# Designing a nanobody against cytosolic fructose-1,6-bisphosphatase

The target is cytosolic fructose-1,6-bisphosphatase from Mesangiospermae.

Target sequence: MMCSVSPNRTCRYCVVFDPLDGSSNIDCGVSIGTIFGIYMVKDKDNVSLDDVLQPGKHMVAAGYCMYGSSCTLVLSTGNGVNGFTLDPSLGEFILTHPDIKIPKRGKLYSVNEGNAKNWDTPTAKFVEKCKFPKDGSSPKSLRYIGSMVADVHRTLLYGGIFLYPADKKSPNGKLRVLYEVFPMSFLMEQAGGQAFTGEQRALDLVPTKIHQRSPVFLGSYDDVEEIIALYAAEEKKA

Starting nanobody, numbered sequentially along the chain: QVQLVETGGGLVQPGGSLRLSCTASGFTSSKSNRTWYRQAPGKQRELVAVIPALSDYANYTDSVRGRFTISRDNTKNMVYLQMNSLKPEDTAVYYCNVFLGDSWGQGTQVTVSS

The two are predicted to dock like this:
Amino acid sequence: MMCSVSPNRTCRYCVVFDPLDGSSNIDCGVSIGTIFGIYMVKDKDNVSLDDVLQPGKHMVAAGYCMYGSSCTLVLSTGNGVNGFTLDPSLGEFILTHPDIKIPKRGKLYSVNEGNAKNWDTPTAKFVEKCKFPKDGSSPKSLRYIGSMVADVHRTLLYGGIFLYPADKKSPNGKLRVLYEVFPMSFLMEQAGGQAFTGEQRALDLVPTKIHQRSPVFLGSYDDVEEIIALYAAEEKKA
Amino acid sequence: QVQLVETGGGLVQPGGSLRLSCTASGFTSSKSNRTWYRQAPGKQRELVAVIPALSDYANYTDSVRGRFTISRDNTKNMVYLQMNSLKPEDTAVYYCNVFLGDSWGQGTQVTVSS
């Protein structure tokens, strides 16, 4: 978390960021990145943690830089989502993906299948439907890079759903609310998708700690709606 | 093609009130950050208020906090700025926009003078 102070000592924005998301993959050449969210400071003379311990829906901007074969910046300032690619010959970011809209439903799902034994019932049922649909539709294809910025970037462009659920060992999930869940959820909503925690809209979550964790299910609106319905059905059985 | 029209400015005495309105067209989404800026003579344009795209939790520059209220009506694509307890320092041309937008209307003049 950082608040930048200019030479005139005015601080108008507070940035919360993950400087190197997916860094465990850096040695093998898998894409990694920086994820960030931006809040306005309420009182420039009294900046505190309260300026960032807010629901994600209060952010004014969010984005990520993905470092791979090229450098891609995906950014929303609250007016849709745009993608930029660094042109090395110009030294500038070029708008290469204007007004990104996620497909309403996709053909991909993204989850760590190696954790399946620890999933709750709605997650397990959702993944089962992805693999063995009963309505005659084609199964969804699994894509899981294991670098959140890369898995989310693919989901934003191609549609589908990214899942990082709670489990028995991590009942609050593993992803960080302020600098992973919120920025990616902001981008999904701005692009016409959804983000859900298993309990609520992700951007409605109210963090109380900077490093707080949450589960997340994000991507195409209709794909996320299906797992929302599965959680609602499970709650009725309790 | 974004078009922005600001109205509601005028001459008012210190302590008075004005309500500014912004009509906007050419936006593709009602889920945009909505903003008011002002520019006093000889000064750079400064941010006054922001209402985020995804909530009604507004933010204000320090000099207007507690006196000004930004609001919106997404069904009419309207944004408002209620200005109370006006001071001579509030004298400026007021502009609406999306956050960091680069298309500007003509603005509306607010003059606070006894």

Every structure and binding outcome here comes from computation, and none from measurement.

## L54E and Y57N

What happens when two large CDR2 residues become polar?

Prediction: Predicted affinity falls, and the starting sequence remains the working design. Leu54 rests against the target's Lys57 and Phe186, while Tyr57 touches target His58 and hydrogen-bonds to Lys42. The candidate cannot be placed reliably. Losing nonpolar surface may be responsible, but the two mutations cannot be judged separately.

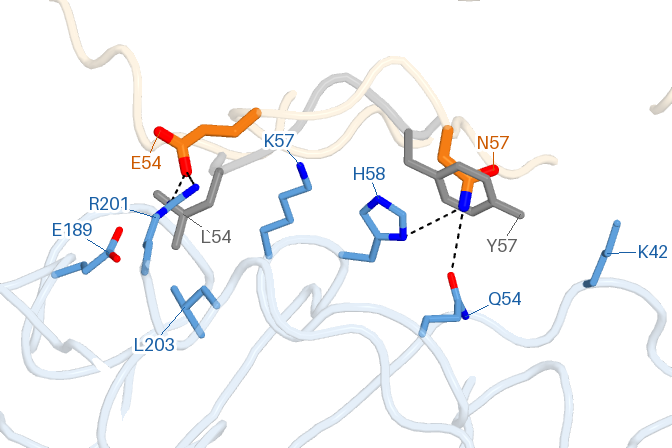
L54E and Y57N near target Lys42, Lys57 and His58, with old side chains gray, new ones orange and target residues blue. In every panel, a dashed line is a polar contact in that particular model; the text goes by what most predictions agree on, which may be fewer bonds.

## N33Y

How does a tyrosine fare at position 33 in CDR1?

Prediction: The candidate is predicted to bind worse and is set aside. Asn33 hydrogen-bonds to the backbone of target Val60, Thr77 and Gly78. With tyrosine, no dependable binding geometry emerges, perhaps because its long ring is hard to fit so close to the target's main chain.

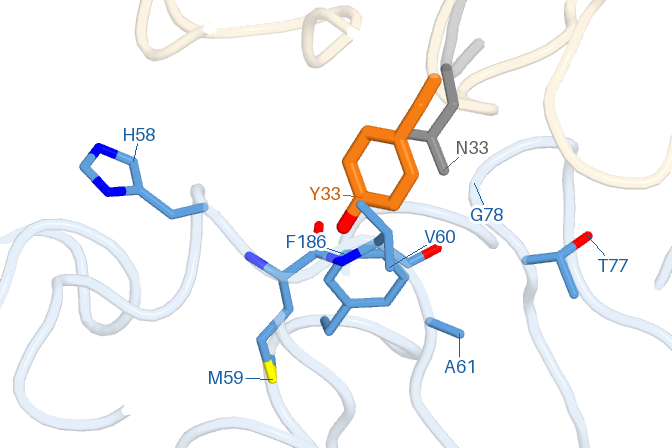
N33Y laid onto the earlier pose, near target Val60, Thr77 and Gly78.

## F27L and T28N

What follows from changing two neighbors early in CDR1?

Prediction: Predicted affinity rises, and both mutations enter the working design. Neither original residue holds a lasting contact. Now Asn28 lies against target Asn79 and Asp99 and makes backbone hydrogen bonds to Asn79 and Lys101, while Leu27 only grazes Asn79. The binder's Ser32 loses its hydrogen bond to that residue. The pair appears to seat CDR1 against these polar target loops, though neither mutation is tested alone.

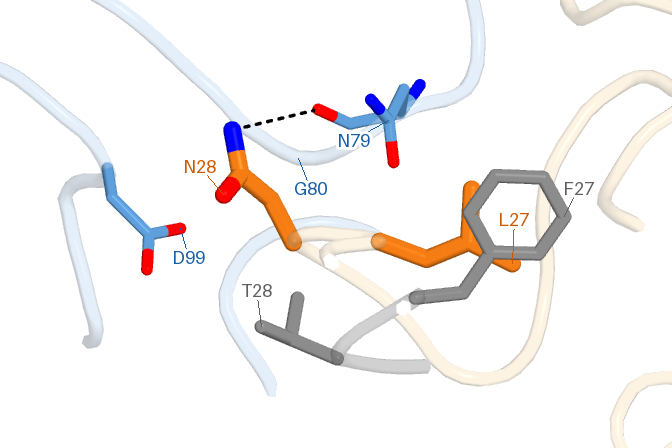
T28N and F27L beside target Asn79, Gly80 and Asp99.

## N59M

Does it matter whether CDR2 position 59 holds an amide or a methionine?

Prediction: Methionine is computed to be favorable and is carried forward. Both side chains touch Met40 on a target strand, but a flexible, nonpolar one is probably the better partner for it. The gain comes even though binder Pro52 loses its packing on target His58 and Tyr57 its hydrogen bond to target Lys42.

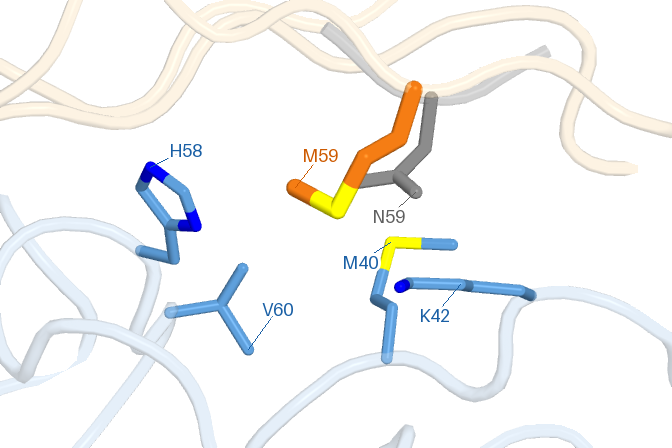
N59M with target Met40, Lys42, His58 and Val60.

## S29I

What does a branched, nonpolar side chain do at CDR1 position 29?

Prediction: Predicted affinity decreases, so Ser29 stays. Serine makes a backbone hydrogen bond to target Asn79, whereas isoleucine has no stable contact. The binder's Asn28 also lets go of target Asn79 and Asp99. New contacts from binder Ser32, Leu54 and Asp62 apparently cannot make up for the loosened loop.

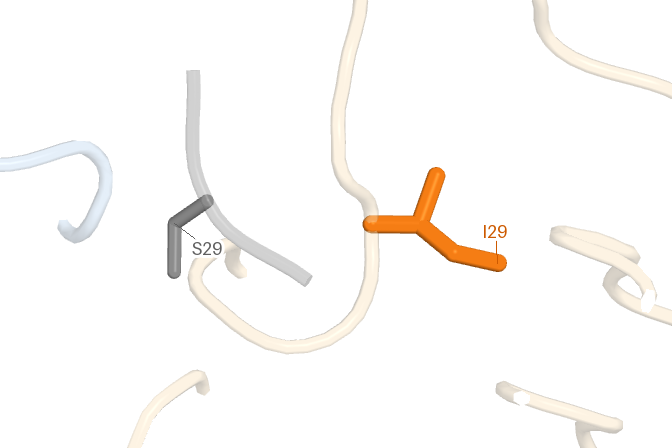
S29I, with the old binder laid onto the new pose and no target residue close enough to draw.

## N33H and V50W

How do aromatic rings in CDR1 and CDR2 fare together?

Prediction: The candidate scores about level with the working design, which is retained. His33 keeps backbone bonds to target Val60 and Gly78, trades Thr77 for Met59 and reaches Phe186. Trp50 touches target Val60, where valine touched Met40. Elsewhere, binder Ser32 and Leu100 gain contacts while Ala53 and Arg65 lose them, so gains and losses may cancel.

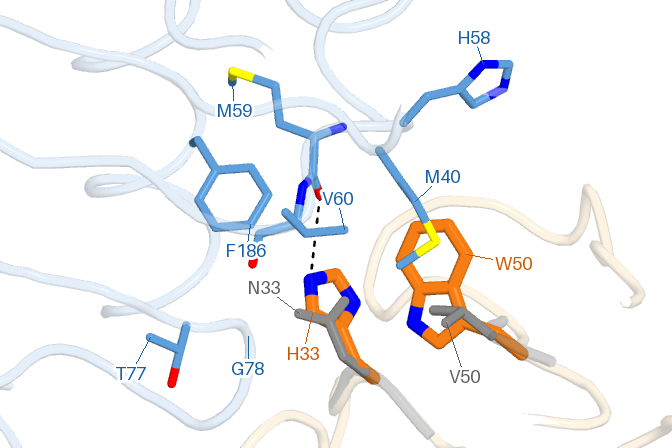
N33H and V50W among target Met40, Met59, Val60, Gly78 and Phe186.

## L54V and Y57G

What is the effect of shrinking two CDR2 side chains?

Prediction: Predicted affinity falls sharply, and neither mutation is kept. In the working design, Leu54 nestles among target Lys57, Phe186 and Glu189 and makes a backbone hydrogen bond to Arg201, while Tyr57 leans on target His58. The candidate's placement is uncertain. Valine has less reach, and glycine removes a ring and adds flexibility, so either could contribute.

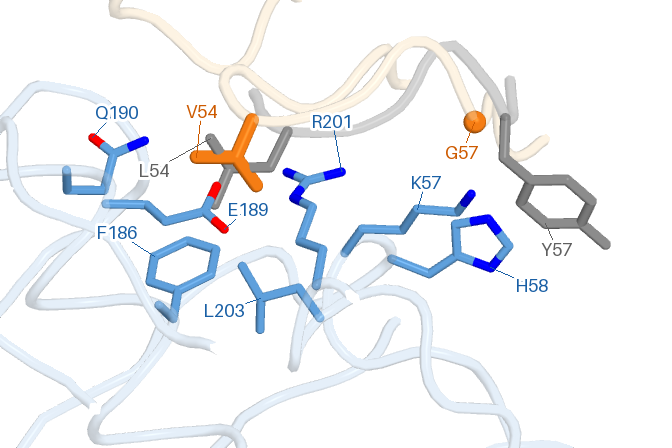
L54V and Y57G near target Lys57, His58, Phe186 and Glu189.

## S29A

What if Ser29 in CDR1 loses only its hydroxyl?

Prediction: This candidate scores below the working design and is dropped. Like isoleucine, alanine loses the backbone bond to target Asn79, and binder Asn28 again leaves target Asn79 and Asp99, although Ser32 regains its hydrogen bond. Because alanine is small, bulk cannot be the whole explanation. Serine's hydroxyl may help shape the loop.

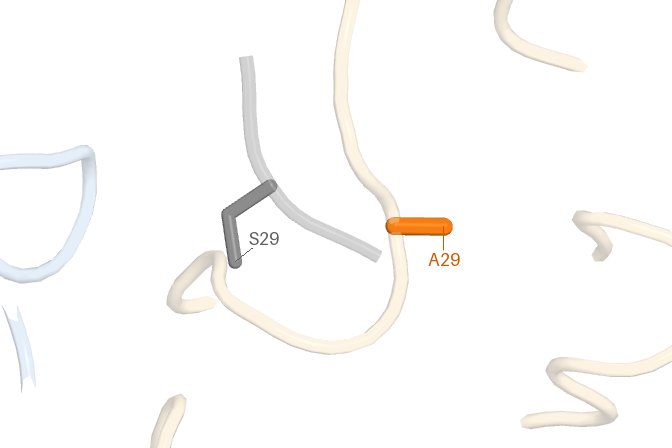
S29A, with the old binder laid onto the new pose and no target residue near enough to show.

## P52S and F99Y

What comes of adding a hydroxyl in both CDR2 and CDR3?

Prediction: The pair is computed to be strongly unfavorable and is left behind. Pro52 only brushes target Lys57, His58 and Met59, while Phe99 sits against target Tyr13 and Val60. The candidate yields no trustworthy complex. Serine could relax CDR2, or tyrosine could push a polar group into a nonpolar contact, but the cause is unresolved.

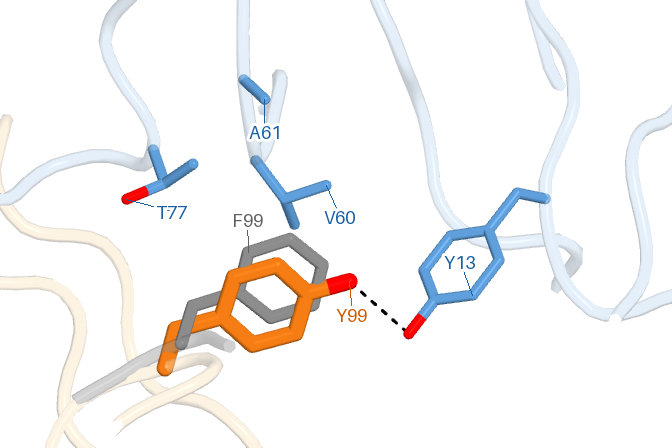
F99Y near target Tyr13, Val60 and Thr77.

## S32Y

How does CDR1 respond to a large ring at position 32?

Prediction: The candidate is predicted to bind much worse, so serine remains. Tyr32 touches target Asn79 just as Ser32 does, but binder Asn28 loses its backbone bond to Asn79 and its packing on target Asn79 and Asp99. The ring seems to displace that part of the loop without adding a new partner.

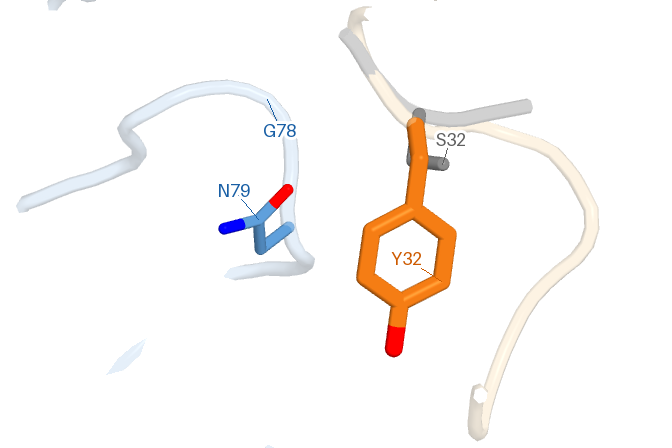
S32Y beside target Gly78 and Asn79.

## L27K and S55G

What happens with a positive charge in CDR1 and a glycine in CDR2?

Prediction: Predicted affinity decreases steeply, and the working design is unchanged. Lys27 forms a salt bridge with target Asp99, where leucine merely skimmed Asn79. Gly55 swaps serine's packing on target Lys57 for a bond between backbones. The binder's Asn28 gains hydrogen bonds to target Asp99 and Lys101 but loses its backbone bonds to Asn79 and Lys101 and its packing on Asp99. That rearrangement or a floppier CDR2 could outweigh the salt bridge.

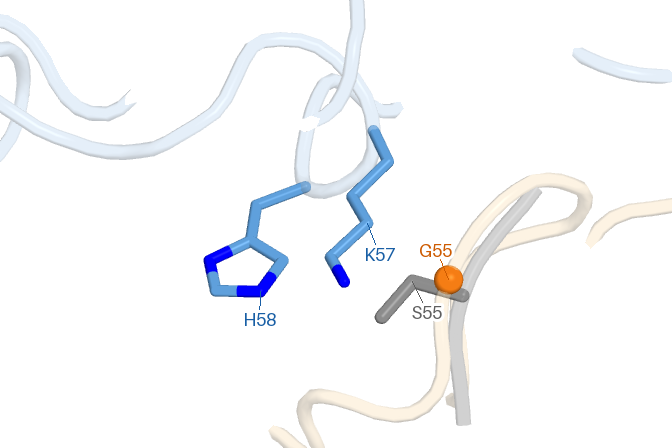
S55G next to target Lys57 and His58.

## V50I and P52W

What does extra nonpolar bulk in CDR2 do?

Prediction: Predicted affinity is essentially unchanged, and the pair is not adopted. Ile50 touches target Met40 as valine did. Trp52 goes well beyond proline's light touch, covering target Met40, His58, Met59 and Val60 and hydrogen-bonding to the backbone of His58 and Met59. However, binder Asn33 loses its packing on target Val60 and Ala53 on Gly78, which may offset the added surface.

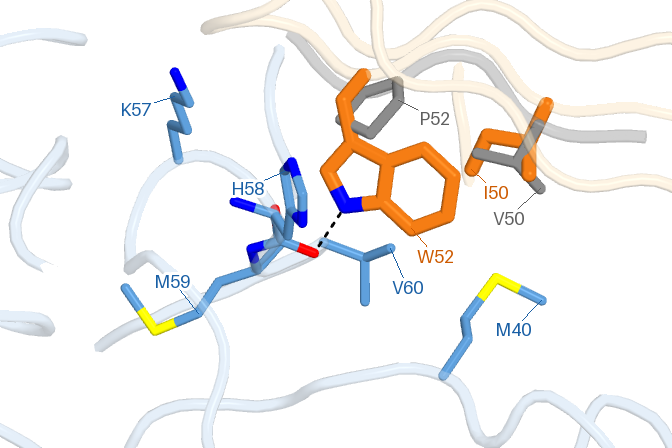
P52W and V50I with target Met40, His58, Met59 and Val60.

## L54T

How does threonine compare with leucine at CDR2 position 54?

Prediction: Threonine scores below leucine, which stays. Thr54 keeps the contacts with target Lys57, Phe186 and Arg201 and trades Glu189 for Leu203. Both it and binder Ser55 add hydrogen bonds to the backbone of target Lys57. Leucine's larger nonpolar surface seems to matter more, a reading consistent with the earlier candidates carrying glutamate or valine here.

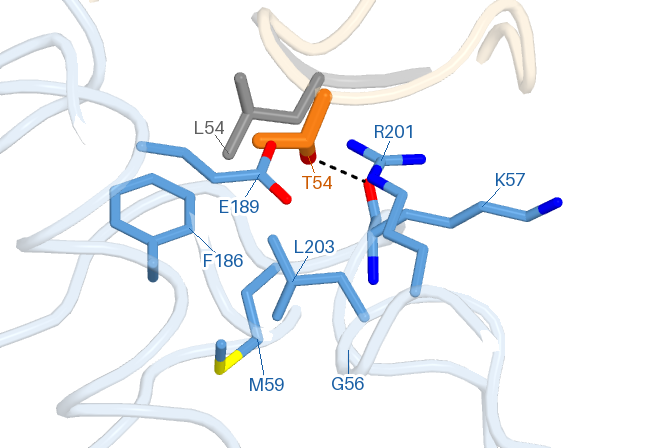
L54T among target Lys57, Phe186, Glu189, Arg201 and Leu203.

## S32H

What about a ring smaller than tyrosine's at CDR1 position 32?

Prediction: The candidate is predicted to bind worse and is discarded. His32 keeps serine's packing on target Asn79 and adds a hydrogen bond to it, and binder Ser55 and Phe99 gain bonds too. Yet binder Asn28 again detaches from target Asn79 and Asp99. The penalty is milder than with tyrosine, suggesting that size matters here.

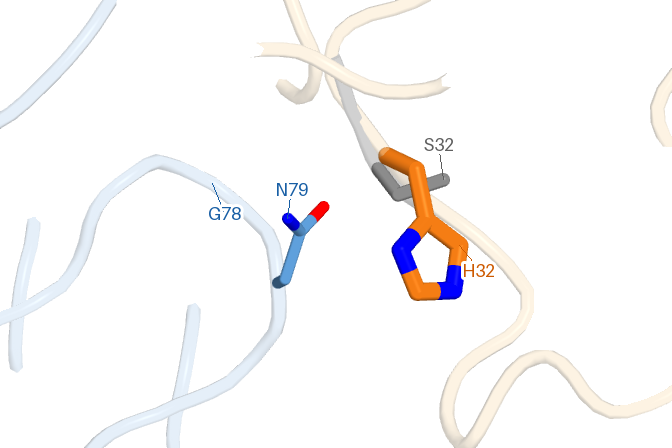
S32H beside target Gly78 and Asn79.

## N33T

How does a short, branched side chain fare at CDR1 position 33?

Prediction: Predicted affinity increases, and Thr33 joins the working design. Threonine gives up asparagine's contacts with target Val60 and Thr77, keeps the backbone bond to Gly78 and packs against that glycine. The binder's Pro52 settles back onto target His58. A compact residue may simply fit more snugly, although the lost hydrogen bonds leave the gain only partly explained.

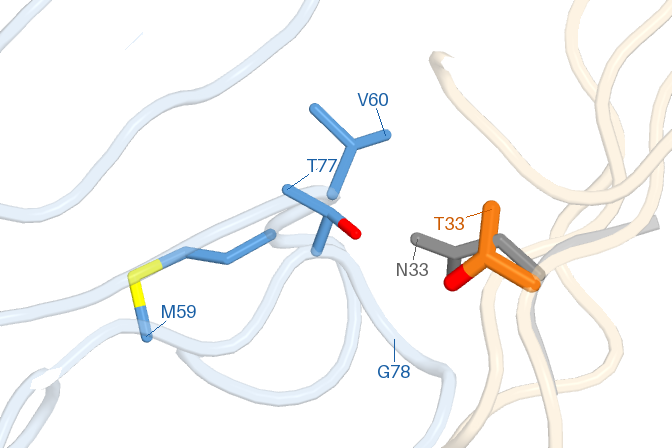
N33T near target Met59, Val60, Thr77 and Gly78.

## A53S

What does a hydroxyl do at CDR2 position 53?

Prediction: Serine is computed to be unfavorable, so Ala53 is retained. Both residues touch target Gly78. Ser53 adds a hydrogen bond to target Gln190, and binder Phe99 gains a backbone bond to target Thr77. These contacts do not explain the decline, though taking a hydroxyl out of water may cost more than its new bond returns.

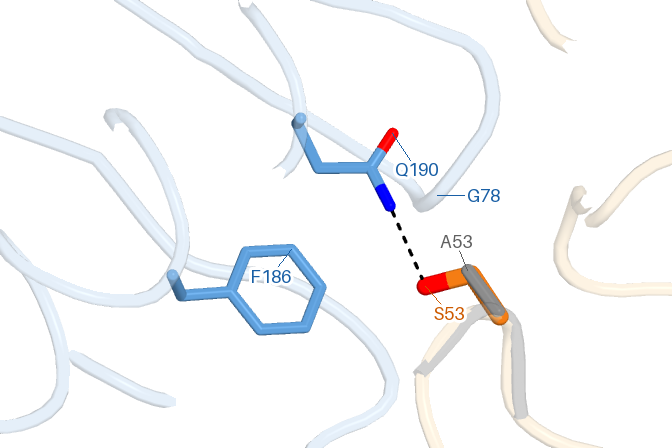
A53S with target Gly78, Phe186 and Gln190.

## S29I alongside Thr33

How does isoleucine at position 29 behave now that CDR1 carries Thr33?

Prediction: Predicted affinity falls a long way, and Ser29 is kept. Serine packs against target Asn79 and bonds to it through the backbone, whereas isoleucine hardly reaches it. The binder's Asn28 loses its packing on target Asp99 and its backbone bonds to Asn79 and, this time, Lys101. Once again, serine appears to support its neighbor's grip.

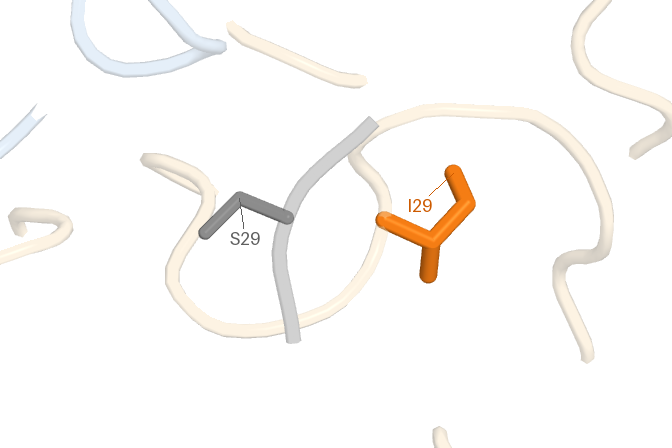
S29I, with the old binder laid onto the new pose and no target residue within drawing range.

## The resulting design

The best design carries F27L, T28N, N33T and N59M. It is predicted to bind far better than the start, with a confidently modelled interface.

Final sequence: QVQLVETGGGLVQPGGSLRLSCTASGLNSSKSTRTWYRQAPGKQRELVAVIPALSDYAMYTDSVRGRFTISRDNTKNMVYLQMNSLKPEDTAVYYCNVFLGDSWGQGTQVTVSS

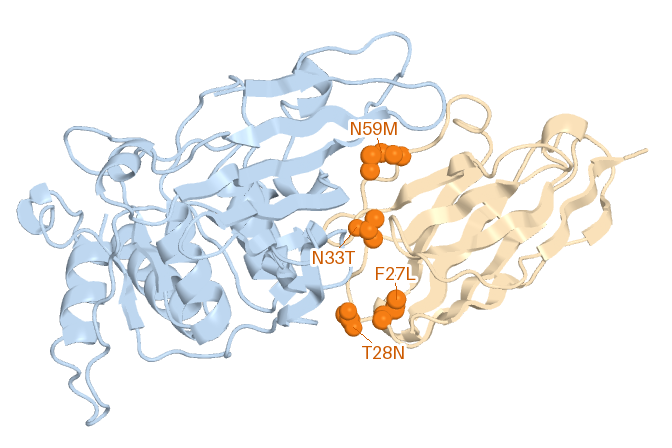
The whole final complex, with the target pale blue, the binder pale orange and side chains that differ from the start as orange spheres.

## What this target wants from a binder

The predictions favor compact, polar CDR1 residues along the target's Gly78 and Asn79 loop. The binder's Asn28, introduced with Leu27, makes backbone bonds to target Asn79 and Lys101, apparently supported by serines at 29 and 32. Threonine is preferred at binder position 33, against target Gly78.

Elsewhere, they favor mostly nonpolar side chains. The binder's Leu47, Val50 and Met59 meet target Met40, Ala53 meets Gly78, and Leu54 sits among target Lys57, Phe186 and Glu189. Binder Tyr57 on target His58 and Phe99 on target Tyr13, Val60 and Thr77 also look worth keeping, though neither is changed alone.

The predictions argue against nonpolar replacements at binder position 29, rings at 32, tyrosine at 33, serine at 53, and smaller or polar residues at 54. An extra hydrogen bond or salt bridge does not ensure a predicted gain, especially when the binder's Asn28 loses its backbone bond to target Asn79.